Engineer: The target is recombinase NinB: MADTEPLLFKVTLGTLRPLNGAAADALKAVADGSMVRVEIKRTQGNVKRMAWYWVMLKIAIDNLADAFEGPITTQMLHKWLKRDAGLAKPIISRKTGEILDYDYDSIAFHNMPENERSRYIDYATKKLAMRLGCCPEELSGEARRAA

The starting minibinder is: DEELRENFELVLDYIVDKLGDEDLKREWEAFKASGGDLEDYLDSEADKIKDAIERLAEAGDDLLRDVLMGMFEEELEDVRRHLRRERRRRRRRR

Folding the sequences together gives this model.
Amino acid sequence: MADTEPLLFKVTLGTLRPLNGAAADALKAVADGSMVRVEIKRTQGNVKRMAWYWVMLKIAIDNLADAFEGPITTQMLHKWLKRDAGLAKPIISRKTGEILDYDYDSIAFHNMPENERSRYIDYATKKLAMRLGCCPEELSGEARRAA
Amino acid sequence: DEELRENFELVLDYIVDKLGDEDLKREWEAFKASGGDLEDYLDSEADKIKDAIERLAEAGDDLLRDVLMGMFEEELEDVRRHLRRERRRRRRRR
């Protein structure tokens, strides 16, 4: 028998606010002013934010297709945004000084800290919204509805 | 390491759930319970997962195909690189 639900919290202004009934009930059971030990783990909600990012890339490509010379994929746009955001290091020939390629930083869930990923996604949202001629909130709202 | 595996499991849980392929879901859950070698699992199953994602486009769901493929490829590339570095270190240590 499953007798416990996970205690889910949202980080807000440096505090933990209960996100589900189990978390709220657990807090009610703790006396005001008492000390507790907490272990913080990532959740599926953080993964959904990655999905919203990829939705935004698709929206941008579908609505900016004639702004590009030739077919562009979500992977190409992803790499362009990384270069624009400083998440790419050039691989330079020692002999010629030419840029041969880029070594892209990963925004993978298992690799990048969540606060750093959030800053990147917010940056990318603003850049794409500017190009689309909409506000960032409209773009992110559309991505959440489609994700 | 175990943190890497736990984080990858969260992403793949999302992907497998969105695919709606019950056979892939059962295989993934069985693997998680088994404690087997993640690199071996990915060597045998990554292409199957990619094929399932590509079938979404064939069914007309280009949006979901792009989202899941982007997430999967970003995570897979890093995980494989990390796991192969760990395997090489073990061989050099005898």

Analyst: Every structure and binding change here is a computed prediction, unconfirmed by measurement.

Engineer: The first round is Tyr14Val + Met71Glu. The binder's Tyr14, in helix 1, touches target Val47, Lys48 and Ala51; its Met71, in helix 4, touches target Met50, Ala51 and Trp54. Help or hurt?

Analyst: Hurt, badly, by prediction. No reliable binding pose emerges. Shrinking one side chain and charging the other probably both suit this greasy patch poorly.

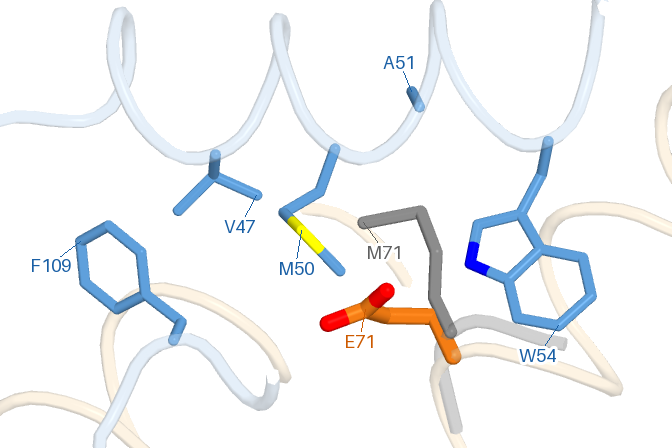
Met71Glu overlaid on the earlier pose near target Met50, Ala51 and Trp54, with the old side chain gray, the new orange and target residues blue. Throughout, dashed lines are the polar contacts of just the one model drawn; the description keeps to bonds found in a majority of the models.

Engineer: Glu75 contacts target Ala108 and hydrogen-bonds to His110 and the Phe109 backbone; Asp78 touches target Ser106 and His110. With Glu75Val + Asp78Asn, does the binder hold differently?

Analyst: Yes, its predicted hold is much weaker. Asn78 touches target Ala108 and His110, but Val75 only grazes Ala108. Valine's side chain cannot hydrogen-bond, which may loosen the grip on this loop, though Asn78 could share the blame.

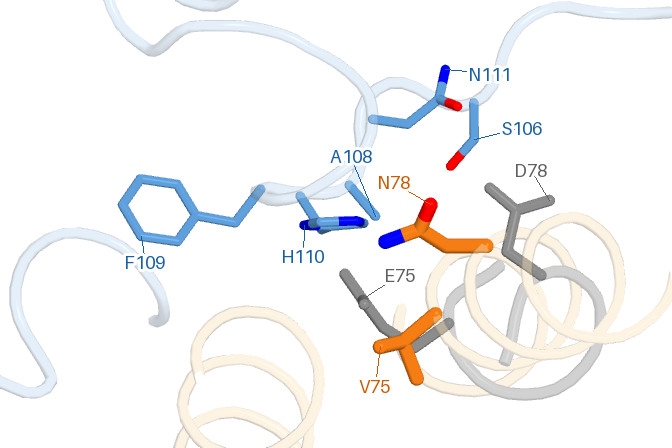
Glu75Val + Asp78Asn beside target Ser106, Ala108, Phe109 and His110.

Engineer: Val67 sits against target Ala51, Trp54 and Val55. Glu74 forms a salt bridge with target Lys82 and hydrogen bonds to His78 and the Ile107 backbone. How does Val67Met + Glu74Leu compare?

Analyst: It is predicted to bind more weakly than the start. Met67 keeps those neighbors and adds target Ala147. Leu74 touches target Met50, Ile107 and Ala108, but that packing probably cannot replace the lost polar bonds.

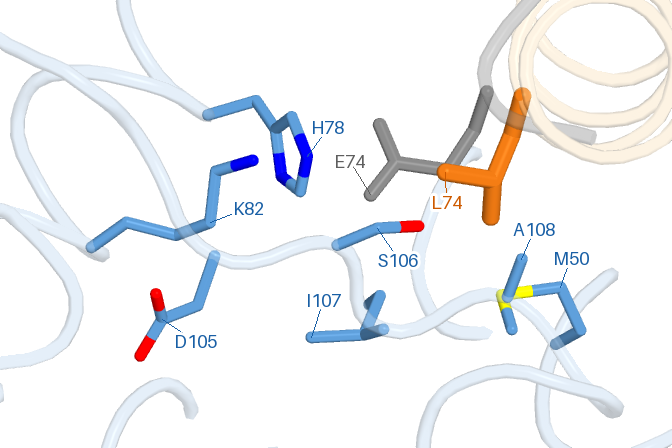
Glu74Leu among target Met50, His78, Lys82 and Ile107.

Engineer: Tyr14 still lies on the target's Val47 and Ala51 patch, while Glu73 just brushes target Gln75. Is Tyr14Trp + Glu73Leu beneficial, detrimental or neutral?

Analyst: Beneficial, as modelled, so both swaps carry forward. Trp14 covers target Gln44, Val47 and Ala51, while Leu73 remains peripheral. The larger ring plausibly buries more nonpolar surface, but neither swap is tested alone.

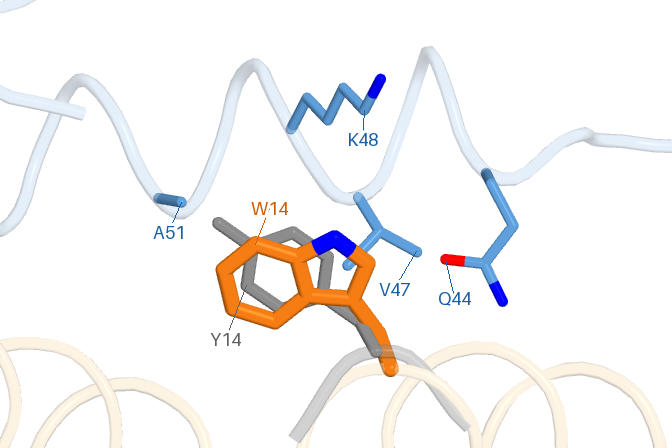
Tyr14Trp beside target Gln44, Val47, Lys48 and Ala51.

Engineer: Trp14 now covers that patch, and Glu74 still bonds to target His78, Lys82 and Ile107. Better or worse after Trp14Asp + Glu74Asp?

Analyst: Far worse than the best design so far, the prediction says, with no dependable pose. Asp14 offers charge to a nonpolar surface, and Asp74, though still acidic, may be too short to reach its partners.

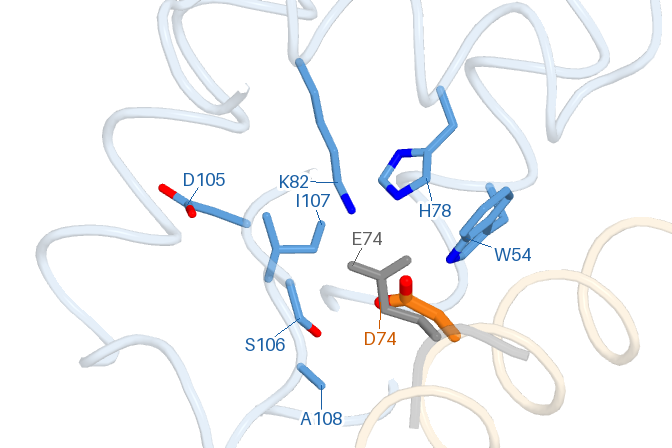
Glu74Asp near target His78, Lys82 and Ile107.

Engineer: Asn7, in helix 1, rests on target Phe109. Is Asn7Asp a gain or a loss?

Analyst: A predicted gain, and it is kept. Asp7 still touches target Phe109, and adds a salt bridge to Arg42 and a hydrogen bond to His110. The shape hardly changes, so the new negative charge is the likely reason.

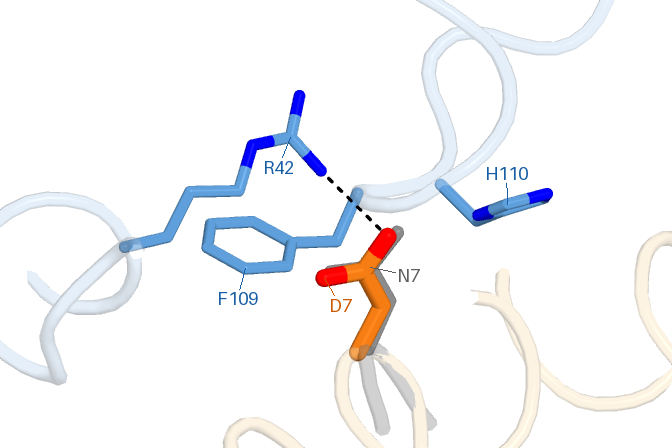
Asn7Asp with target Arg42, Phe109 and His110.

Engineer: Met71 nestles against target Met50, Ala51 and Trp54; Glu75 touches target Ala108 and bonds to the Phe109 backbone. Would Met71Trp + Glu75Ala help or hurt?

Analyst: It is expected to hurt greatly. Trp71 bonds to the target's Val47 backbone but leaves Ala51, and Ala75 makes no lasting contact. The binder's Asp66 also loses its salt bridge to target Lys58. The bulky ring may displace helix 4 just as it loses a tether.

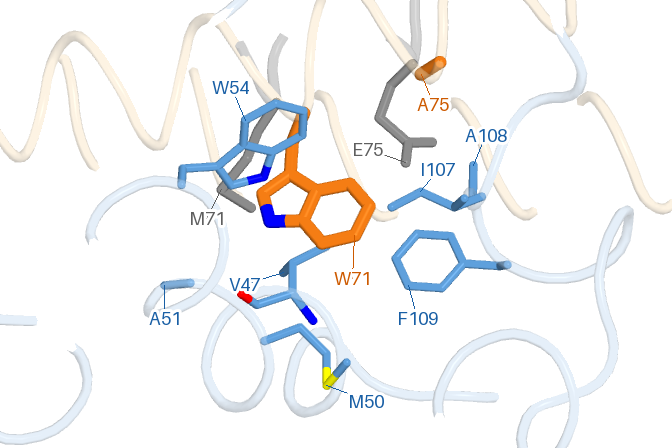
Met71Trp + Glu75Ala near target Val47, Met50, Trp54 and Phe109.

Engineer: Glu74 links target His78, Lys82 and the Ile107 backbone. Does Glu74Asn alone change the hold?

Analyst: Yes, the modelled binder loses much of its hold. Asn74 merely touches target Trp54, and all those links disappear. This single swap suggests that polarity is not enough: the site seems to need glutamate's reach and charge.

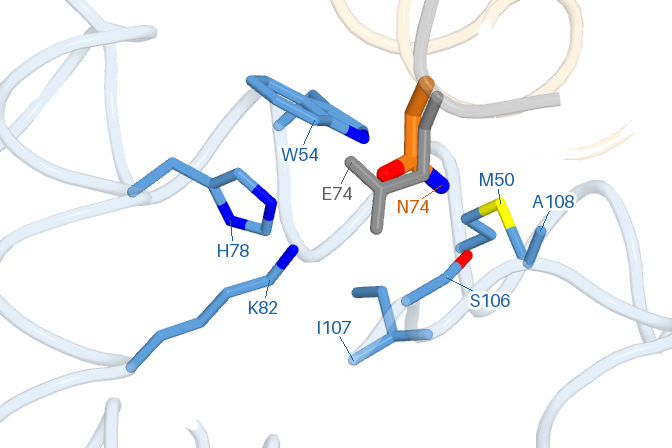
Glu74Asn among target Trp54, His78, Lys82 and Ile107.

Engineer: Val67 lies against target Ala51, Trp54 and Val55, and Glu74 retains its polar network. How does Val67Phe + Glu74Leu compare with the best design so far?

Analyst: Predicted binding is far weaker, and no convincing pose forms. Leucine cannot make glutamate's bonds, and phenylalanine may also crowd the target helix.

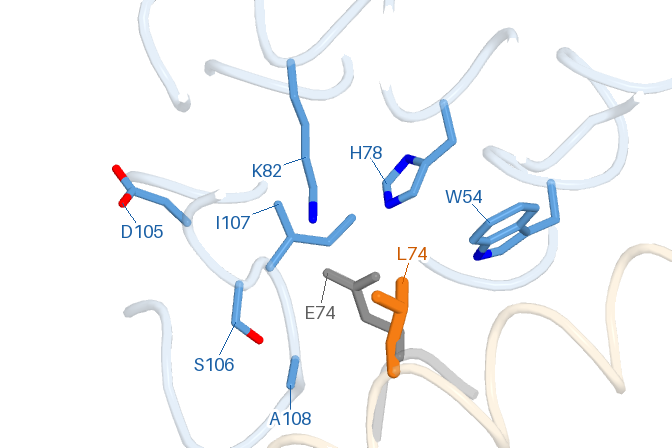
Glu74Leu overlaid on the earlier pose near target His78, Lys82 and Ile107.

Engineer: Trp28, in helix 2, has no stable contact with the target; Val67 touches the same target helix as before. Which label fits Trp28Phe + Val67Thr?

Analyst: Beneficial, by prediction, and both swaps stay. Thr67, about valine's size, keeps the same neighbors, and Phe28 remains off the interface. Elsewhere, the binder's Glu3 gains a salt bridge to target Arg42, while its Glu6 loses one to target Lys41. The contacts don't clearly explain the improvement.

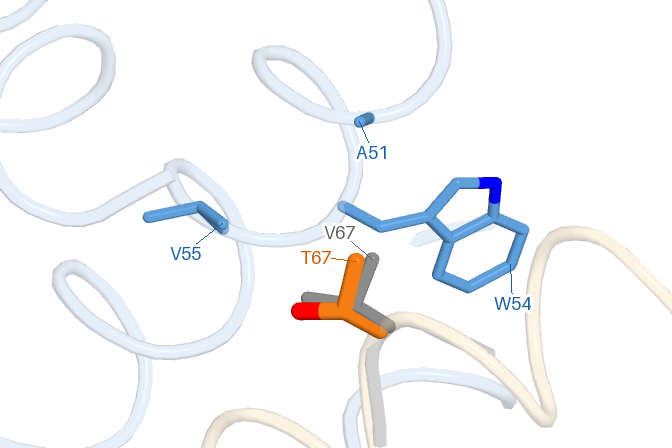
Val67Thr against target Ala51, Trp54 and Val55.

Engineer: Val11 touches target Phe109; Asp66 pairs with target Lys58 and touches Thr74. Better or worse after Val11Asn + Asp66Asn?

Analyst: Much worse, as computed. Asn11 still meets target Phe109. Asn66 hydrogen-bonds to target Thr74 and the Trp54 backbone but forfeits the salt bridge, although the binder's Asp62 picks one up with that lysine. The lost charge, or a polar amide against an aromatic ring, could be responsible.

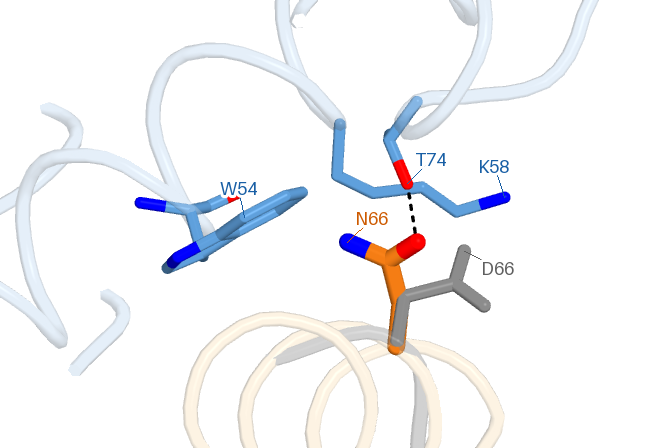
Asp66Asn with target Trp54, Lys58 and Thr74.

Engineer: Glu74 pairs with target Lys82, and Glu75 bonds to the target's Phe109 backbone. Is Glu74Lys + Glu75Leu a gain or a loss?

Analyst: A large predicted loss, with no trustworthy pose. Lys74 would probably repel the target's lysine, and leucine cannot supply that hydrogen bond.

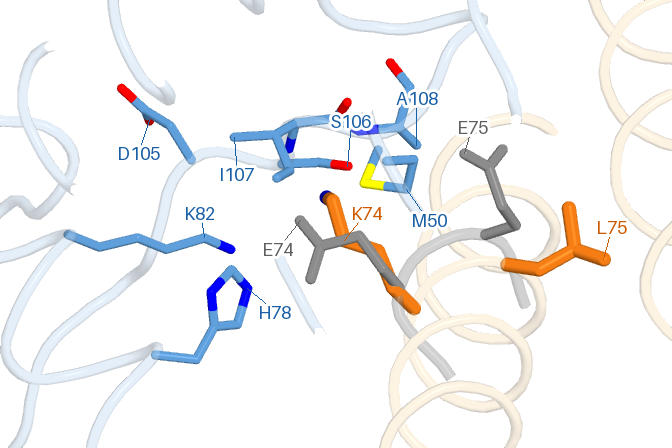
Glu74Lys + Glu75Leu overlaid on the earlier pose near target His78, Lys82 and Ala108.

Engineer: Glu3 forms a salt bridge with target Arg42; Leu10 touches target Gly45, Val47 and Phe109. Would Glu3Asp + Leu10Ile help or hurt?

Analyst: Neither, really, in the prediction, so they are not kept. Asp3 preserves the salt bridge, and Ile10 touches target Gln44 and Phe109. Both retain their chemical character, which seems sufficient here.

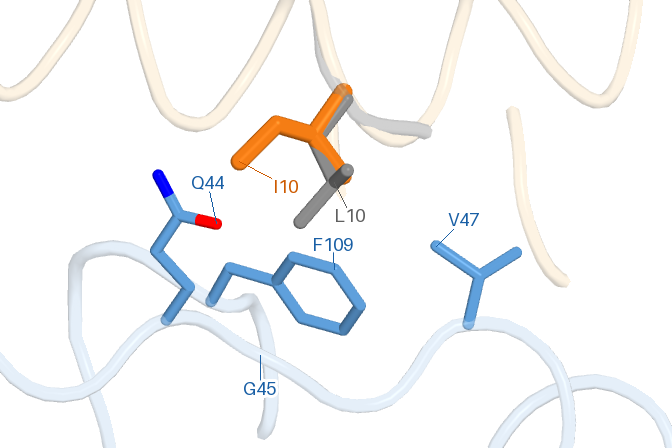
Leu10Ile near target Gln44, Gly45, Val47 and Phe109.

Engineer: The binder's Asp51, in helix 3, makes no persistent target contact. Does Asp51Ala change the hold?

Analyst: Not really; predicted binding is about the same, and the swap is dropped. The alanine makes no steady contact either, which probably explains why.

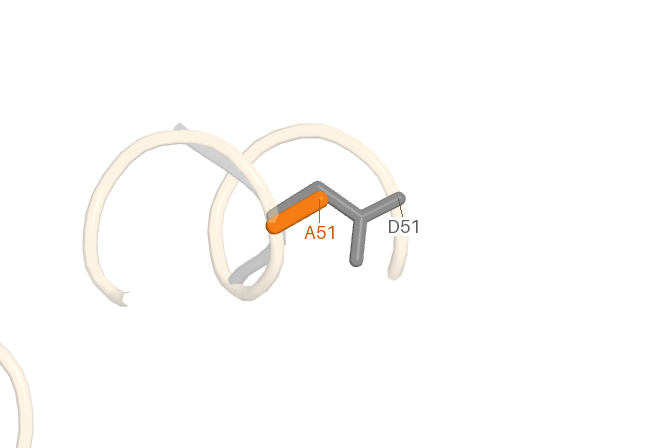
Asp51Ala, with no target residue close enough to draw.

Engineer: Glu3 still pairs with target Arg42. How does Glu3Gln compare?

Analyst: It is expected to bind more weakly than the best design so far. Gln3 gives up the salt bridge and touches target His110 instead. Since aspartate was tolerated, charge seems to matter more than length.

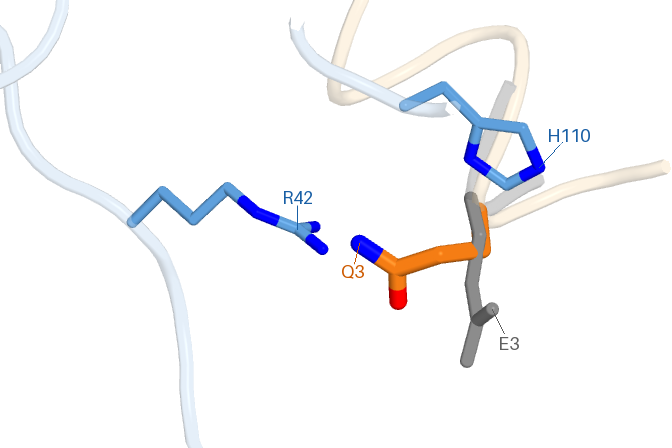
Glu3Gln with target Arg42 and His110.

Engineer: Leu4 rests on target His110, and Glu74 bonds to target His78, Lys82 and Ile107. Is Leu4Phe + Glu74Tyr beneficial, detrimental or neutral?

Analyst: Strongly detrimental, by prediction, with no credible pose. A bulky, uncharged tyrosine probably cannot rebuild glutamate's network; the effect of Phe4 cannot be separated.

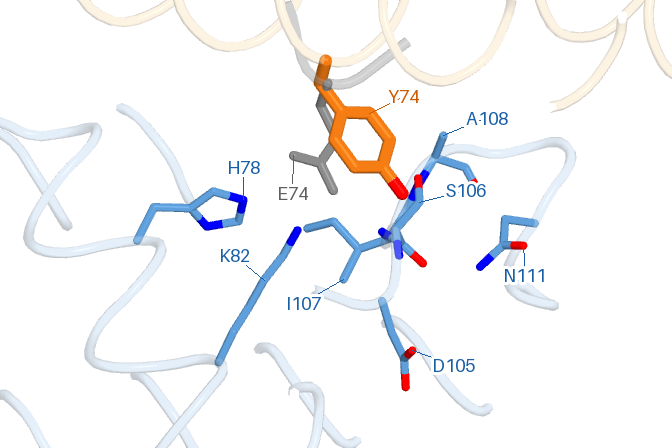
Glu74Tyr overlaid on the earlier pose near target His78, Lys82 and Ile107.

Engineer: Which design comes out best overall?

Analyst: The one carrying Asn7Asp + Tyr14Trp + Trp28Phe + Val67Thr + Glu73Leu, predicted to bind far better than the start, with a confidently modelled interface: DEELREDFELVLDWIVDKLGDEDLKREFEAFKASGGDLEDYLDSEADKIKDAIERLAEAGDDLLRDTLMGMFLEELEDVRRHLRRERRRRRRRR

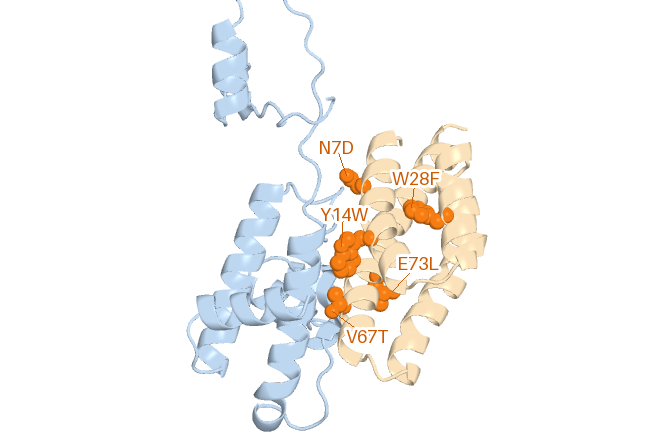
The final complex, with the target pale blue, the binder pale orange and side chains that differ from the start as orange spheres.

Engineer: What does this target want from a binder?

Analyst: The predictions favor a largely nonpolar center ringed by acids, presented by helices 1 and 4. The best-supported anchor is the binder's Glu74, reaching target His78, Lys82 and the Ile107 backbone; every variant replacing it fares worse. Single swaps also support acids at binder positions 3 and 7, facing target Arg42.

Paired swaps give less certain support to Asp66 beside target Lys58 and Glu75 at the target's Phe109 backbone. In the center, they favor tryptophan at binder position 14 over target Val47 and Ala51, compact threonine or valine at 67, flexible methionine at 71 against target Met50 and Trp54, and aliphatic side chains at 10 and 11 beside target Phe109.

The predictions argue against neutralizing those acids, shortening or reversing the charge of Glu74, shrinking the side chain at 14, putting charge into the center, or placing bulky rings at 67 or 71.